Designing a helical minibinder for an Algoriphagus protein

How does a small helical protein grip a surface that is mostly polar and charged? This site, on a predicted heme/steroid binding protein from Algoriphagus, mixes acidic, basic and amide side chains with a few aromatic and aliphatic ones. Polar groups are already well served by water, so a binder must repay the cost of displacing it.

The target sequence is: MMKVYSKQQLALRNGQDKPEIWVAFQGVIYDVTQSRMWRNGKHYEHWAGQDLTEEFADAPHNTRVFEKFKAIGQLG

The starting binder, 91 residues long, is: MEREFRVLEELRDAFRELGTPRALKLARIAQRALRQLRELAEGLPDEIIRRQLARNLEMFADALERLPGSDSPRAREVRAAAEEIVREHQQ

This is the structural model for those sequences.
């Protein structure tokens, strides 16, 4: 059973407004703080701290990118 | 914050006008950022929203500059507007 976070709570975890770097995908929030791909809260044209389901749904190989990260909670 | 949102909309529209697959992907990403930031503006301090807008404007302006065919006078005007906002928020 995981905690539920609001979009506003998630939006601060972008490595810049707060030091944590979190990303939501398919309703689940993942901690990507230690990821080299998300350094400085950014991955290509995508900022952390948001729901990126639509952005990654178009690239089938990207759906596995979050399997290795710790699930923090759910996006409410 | 209407000016910052308007410039982001103009960047989105510039990507749509280019019409290449890469530009259309960037337009979709910009449109989602607009939607997200407008929703967040109802629940976060304006300072945070302005900072996140500025970061988005910088990112999309850089992306537009790197696209082939993006050297029109209008594209340059939109990039310049975005860069001005970015400079204002680097204080």
């Amino acid at each position: 059973m995981m905690k539920v976070y609001s979009k506003q709570q998630l939006a601060l975890r972008n490595g810049q407004d707060k030091p944590e770097i979190w990303v939501a995908f398919q309703g689940v929030i993942y901690d990507v703080t230690q990821s080299r791909m998300w350094r400085n809260g950014k991955h290509y044209e995508h900022w952390a701290g948001q729901d990126l389901t639509e952005e990654f749904a178009d690239a089938p190989h990207n759906t596995r990118v979050f399997e290795k990260f710790k699930a923090i909670g759910q996006l409410g | 914050m209407e000016r910052e949102f308007r410039v982001l909309e103009e960047l989105r529209d510039a990507f749509r006008e280019l019409g290449t697959p890469r530009a259309l992907k960037l337009a979709r990403i910009a449109q989602r950022a607009l939607r997200q930031l407008r929703e967040l503006a109802e629940g976060l301090p304006d300072e945070i929203i302005r900072r996140q807008l500025a970061r988005n404007l910088e990112m999309f302006a850089d992306a537009l500059e790197r696209l082939p065919g993006s050297d029109s006078p209008r594209a340059r005007e939109v990039r310049a507007a975005a860069e001005e906002i970015v400079r204002e928020h680097q204080q």

All structures and binding changes here are computed by a model, and none is measured. The binder meets the target through its second and third helices and the loop between them. Each mutant carries one replacement in the running best, initially the starting binder, and is compared with it.

1. The binder's N56, on helix 3, only grazes the target's W47. Would you expect N56→Y to loosen the binder's hold? No, the predicted hold is about the same, and the replacement is not kept. The tyrosine rests against W47 and hydrogen-bonds to the target's Q50, but these added contacts may only repay the cost of shedding water.

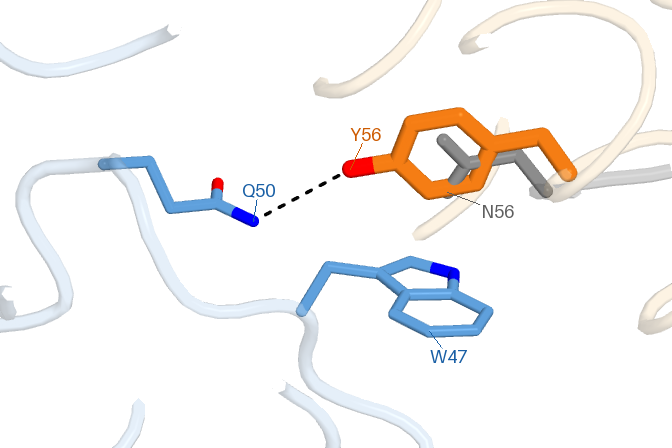
N56→Y beside the target's W47 and Q50, with the old side chain gray, the new one orange and target residues blue. Here and below, any dashes link polar atoms that lie close in one sampled model; some don't hold up in repeat predictions, and the text doesn't count them.

2. R55, on helix 3, lies against the target's Q16 and W47, hydrogen-bonds to Q16 and forms a salt bridge with D17. Would R55→Y disrupt binding? Yes, it is predicted to weaken binding, so R55 stays. Tyrosine keeps the packing but makes neither polar link. A bulky, rigid ring may fit poorly among these polar neighbours.

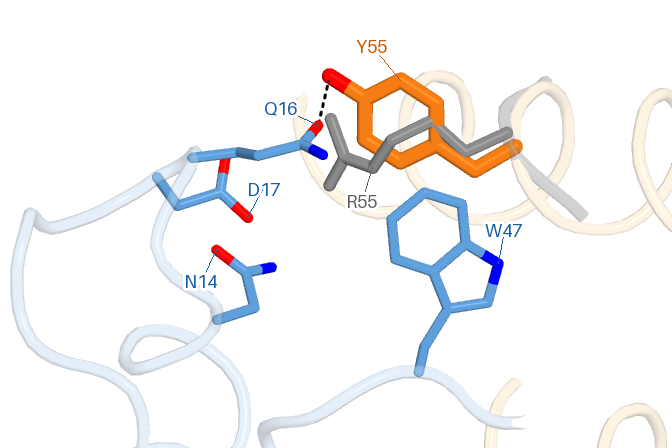
R55→Y with the target's N14, Q16, D17 and W47.

3. R51, also on helix 3, forms a salt bridge with the target's D17. In the computational model, does R51→E tighten or loosen the complex? It loosens it greatly and is discarded. The model no longer places the binder reliably, so there are no new contacts to read. Reversing the charge probably turns attraction to D17 into repulsion.

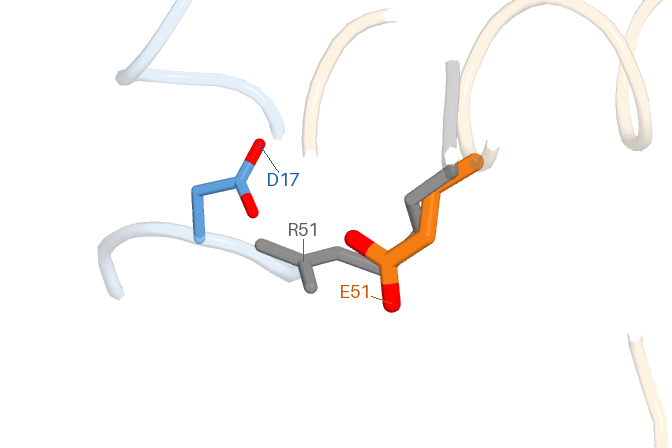
R51→E with the target's D17.

4. I48, on helix 3, packs against the target's L12. How would you describe the impact of I48→Q on binding? Most likely strongly negative, by the prediction, and I48 remains. No trustworthy arrangement of the complex emerges. Isoleucine and leucine shield each other from water, and a polar amide is presumably a poor substitute in that pairing.

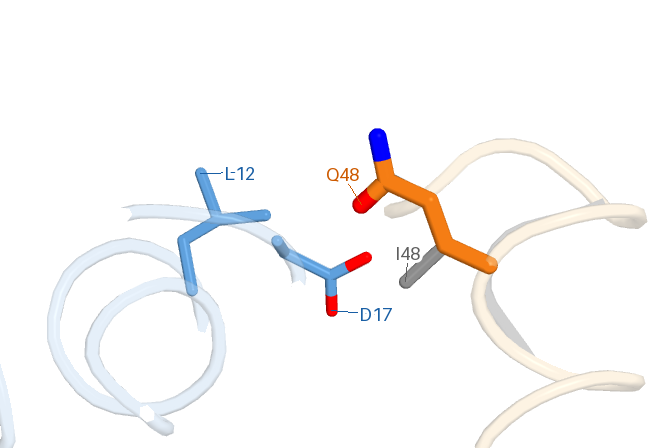
I48→Q with the target's L12 and D17.

5. R32, on helix 2, lies along the target's E54 and E55 and forms salt bridges with both. What would you expect R32→Q to do to binding strength, if anything? Probably weaken it, the model says, so the running best stands. Glutamine touches and hydrogen-bonds to E55 but loses E54. A neutral amide seems unable to replace a positive charge beside two carboxylates.

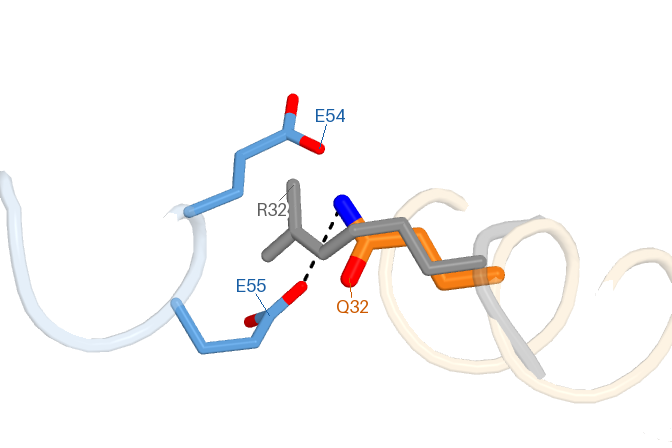
R32→Q with the target's E54 and E55.

6. Back on helix 3, N56 has only its faint contact with the target's W47. Would you expect N56→R to loosen the hold? No, the computed hold is essentially unchanged, and N56 stays. Arginine packs on W47. Elsewhere, the binder's Q36 gains hydrogen bonds to the target's Q50 and D51 backbone, while its I29 leaves the target's H46. Like the tyrosine, this suggests a tolerant position.

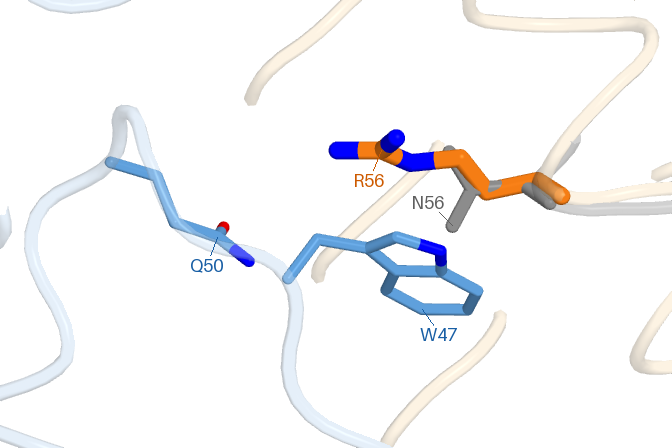
N56→R with the target's W47 and Q50.

7. I29, on helix 2, rests on the target's H46. Would I29→E disrupt binding? Yes, predicted binding falls, and the mutant is set aside. The glutamate touches the target's E55 and sits close to the like charge of E45, which the binder's L26 no longer contacts. Repulsion and the loss of isoleucine's fit probably both contribute.

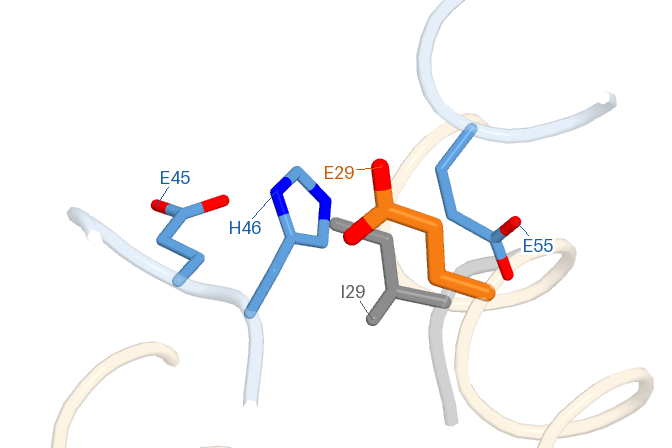
I29→E with the target's E45, H46 and E55.

8. L26, on helix 2, packs against the target's E45. Does L26→F tighten or loosen the modelled complex? Neither, to any clear degree, so L26 is retained. Phenylalanine covers the same residue, and the salt bridge to E45 passes from the binder's R22 to its K25. Either nonpolar side chain apparently serves.

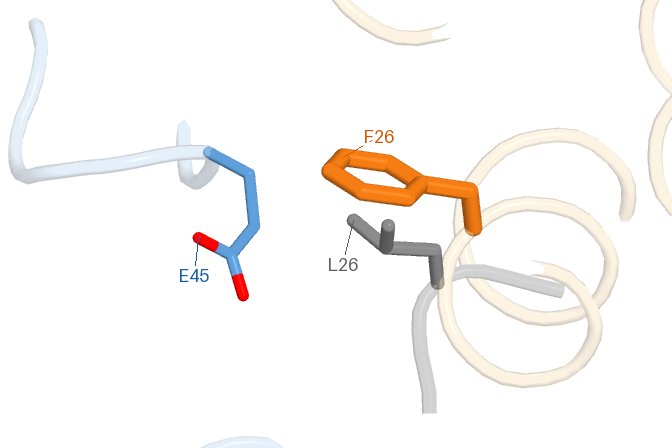
L26→F with the target's E45.

9. Recall that R55 packs on the target's Q16 and W47 and makes polar links to Q16 and D17. How would you describe the impact of R55→S? Most likely negligible in the model, and the running best is unchanged. Serine touches only W47, but the binder's R51 now packs on and hydrogen-bonds to Q16, and its I48 reaches D17. A small residue may let neighbours compensate where tyrosine did not.

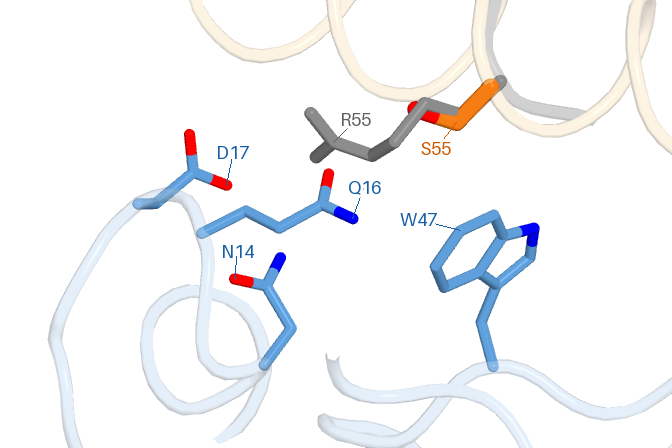
R55→S with the target's N14, Q16, D17 and W47.

10. L44, in the loop between the two helices, touches the target's Q8. What would you expect L44→F to do to binding strength? Probably weaken it, according to the prediction, so L44 stays. Yet the ring touches more of the target, adding A11 and L12 to Q8. These contacts do not explain the loss, though the larger group might strain the loop.

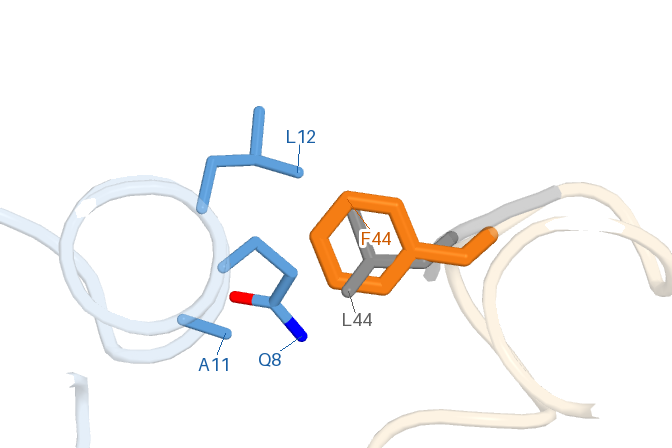
L44→F with the target's Q8, A11 and L12.

11. Consider again R51 and its salt bridge to the target's D17. Would you expect R51→F to loosen the hold? Yes, the predicted hold loosens, and the replacement is dropped. The ring settles against the target's Q16, and the binder's R55 loses its own bridge to D17. Removing the charge costs less than reversing it, consistent with D17 favoring a positive partner here.

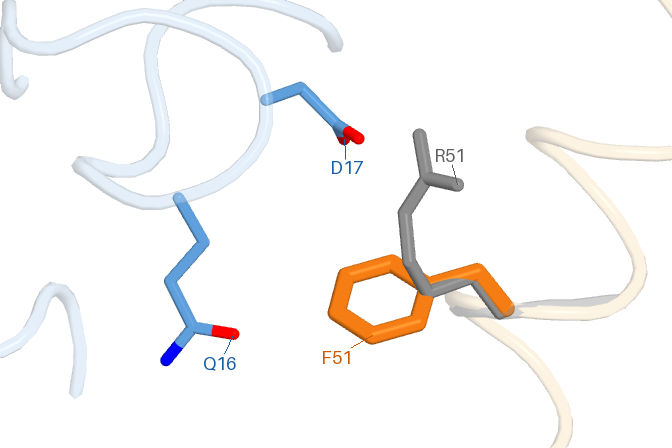
R51→F with the target's Q16 and D17.

12. R22, on helix 2, forms a salt bridge with the target's E45. Would R22→P disrupt binding? Yes, computed binding suffers, and R22 is kept. Proline makes no lasting contact with the target. It removes the charge and also restricts the backbone, and this mutant cannot separate the two effects.

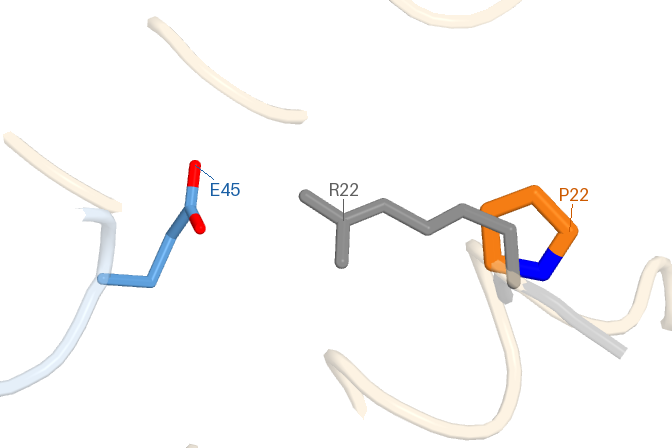
R22→P with the target's E45.

13. E39, on helix 2, forms a salt bridge with the target's K7. In the model, does E39→D tighten or loosen the complex? It tightens it, and this mutant becomes the running best. Aspartate packs against K7, though no salt bridge is evident in this structure. The contacts leave the gain unexplained; perhaps a shorter acid fits more easily beside the lysine.

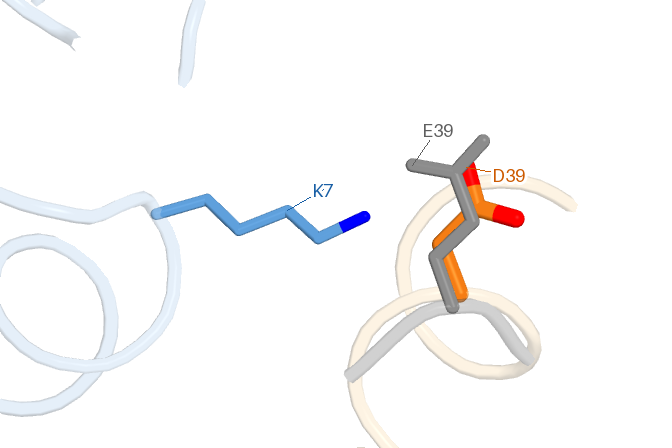
E39→D with the target's K7.

14. In the running best, which now carries D39, Q36 on helix 2 leans on the target's Q50. How would you describe the impact of Q36→R? Positive, most likely: predicted binding improves, and the replacement is carried forward. Arginine keeps the Q50 contact and adds a hydrogen bond to the backbone of the target's G49. Its longer reach probably lets it donate to a carbonyl oxygen there.

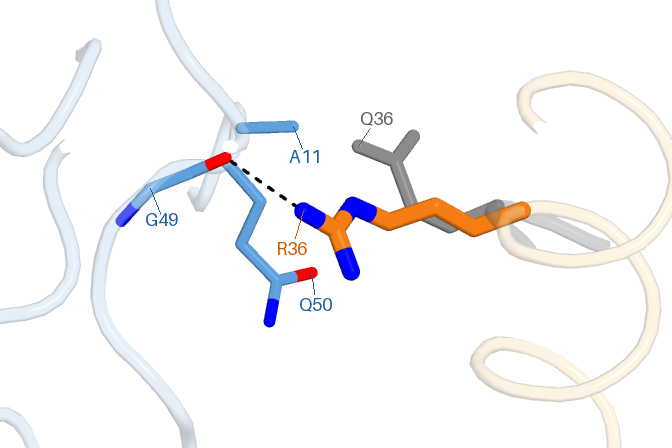
Q36→R with the target's A11, G49 and Q50.

15. With D39 and R36 in place, R32 still packs on and bridges the target's E54 and E55. What would you expect R32→K to do to binding strength? Probably nothing, in the model, so R32 stays. Lysine loses E54, holds E55, and hydrogen-bonds to the target's Q50 and D51 backbone. The binder's D39, R55 and N56 also gain contacts. Set beside the glutamine mutant, this suggests that positive charge matters more than its exact carrier.

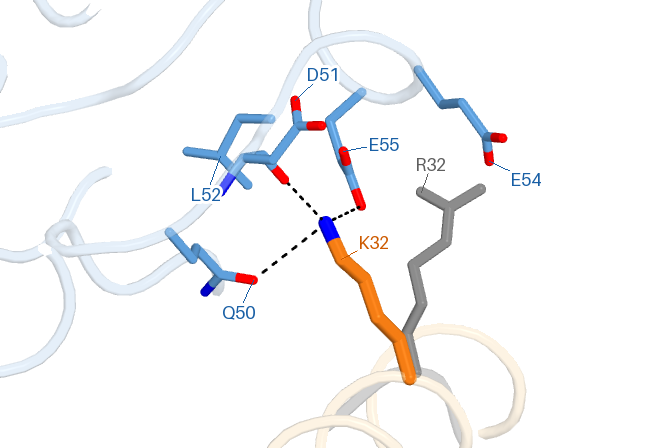
R32→K with the target's Q50, D51, L52, E54 and E55.

16. I29 now rests on both E45 and H46 of the target. Would you expect I29→L to loosen the hold? Yes, it is predicted to loosen, and I29 remains. Leucine keeps H46 but loses E45, and new contacts from the binder's D39, L44 and I48 do not make up the difference. Since both residues are nonpolar and equal in size, isoleucine's branching pattern probably matters.

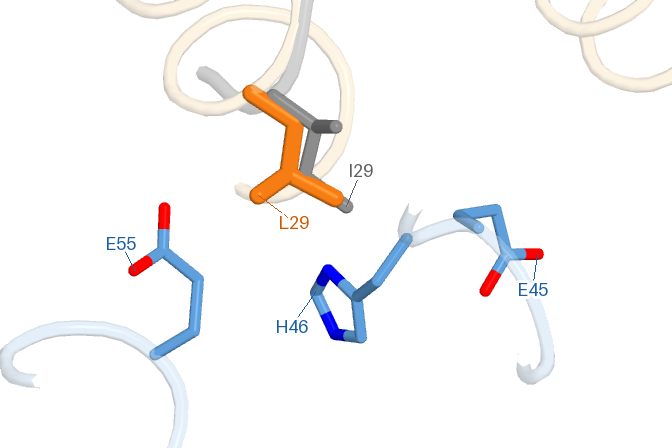
I29→L with the target's E45, H46 and E55.

17. L40, on helix 2, nestles against the target's K7, Q8 and A11. Would L40→F disrupt binding? Yes, predicted binding drops sharply, and the mutant is rejected. The ring touches K7 and A11 but loses Q8. The binder's R36 trades the target's G49 backbone for hydrogen bonds to Q50 and the D51 backbone, and its R35 bridges to E54. The ring is probably too large and shifts how the helix sits.

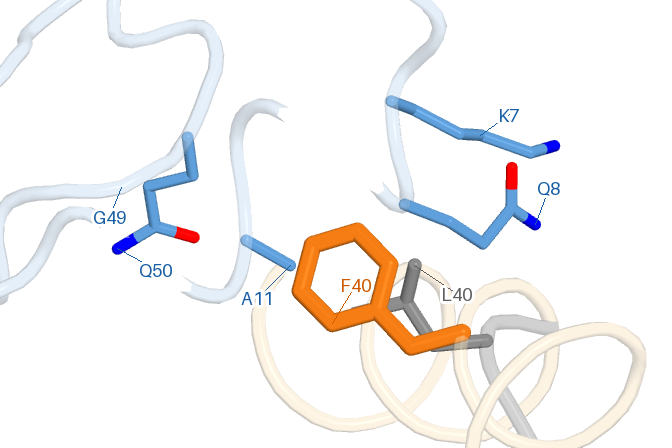
L40→F with the target's K7, Q8, A11, G49 and Q50.

The best design overall carries Q36→R + E39→D and is predicted to bind far better than the start. Its interface is modelled with confidence, and in it D39 does form a salt bridge with the target's K7.

Its sequence is: MEREFRVLEELRDAFRELGTPRALKLARIAQRALRRLRDLAEGLPDEIIRRQLARNLEMFADALERLPGSDSPRAREVRAAAEEIVREHQQ

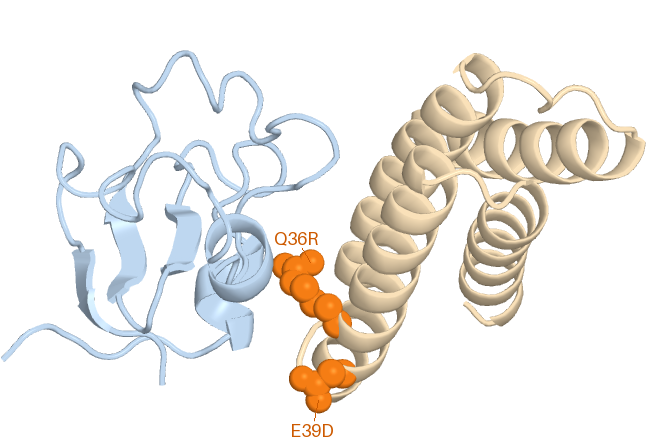
The whole final complex, with the target pale blue, the binder pale orange and the side chains that differ from the start as orange spheres.

So what does this target want? The predictions favor positive binder residues facing its acids: arginine at 51 for D17, arginine or lysine at 32 near E54 and E55, and arginine over proline at 22 near E45. They also favor arginine at 36, reaching the target's G49 backbone, and the shorter acid, aspartate, at 39 beside K7.

Between these polar links, the predictions favor aliphatic side chains of the existing shapes: the binder's I48 on L12, L40 on K7, Q8 and A11, L44 on Q8, and I29 on E45 and H46. Binder positions 26 and 56 tolerate the replacements tried, and 55 accepts serine. The binder's Q52 and M59 also contact the target, but their importance is untested.

The modelled results argue against acids at binder positions 29 and 51, an amide at 32 or 48, leucine at 29, and aromatic rings at 40, 44, 51 and 55. On this surface, matching charge and shape appears to count for more than simply touching more of the target.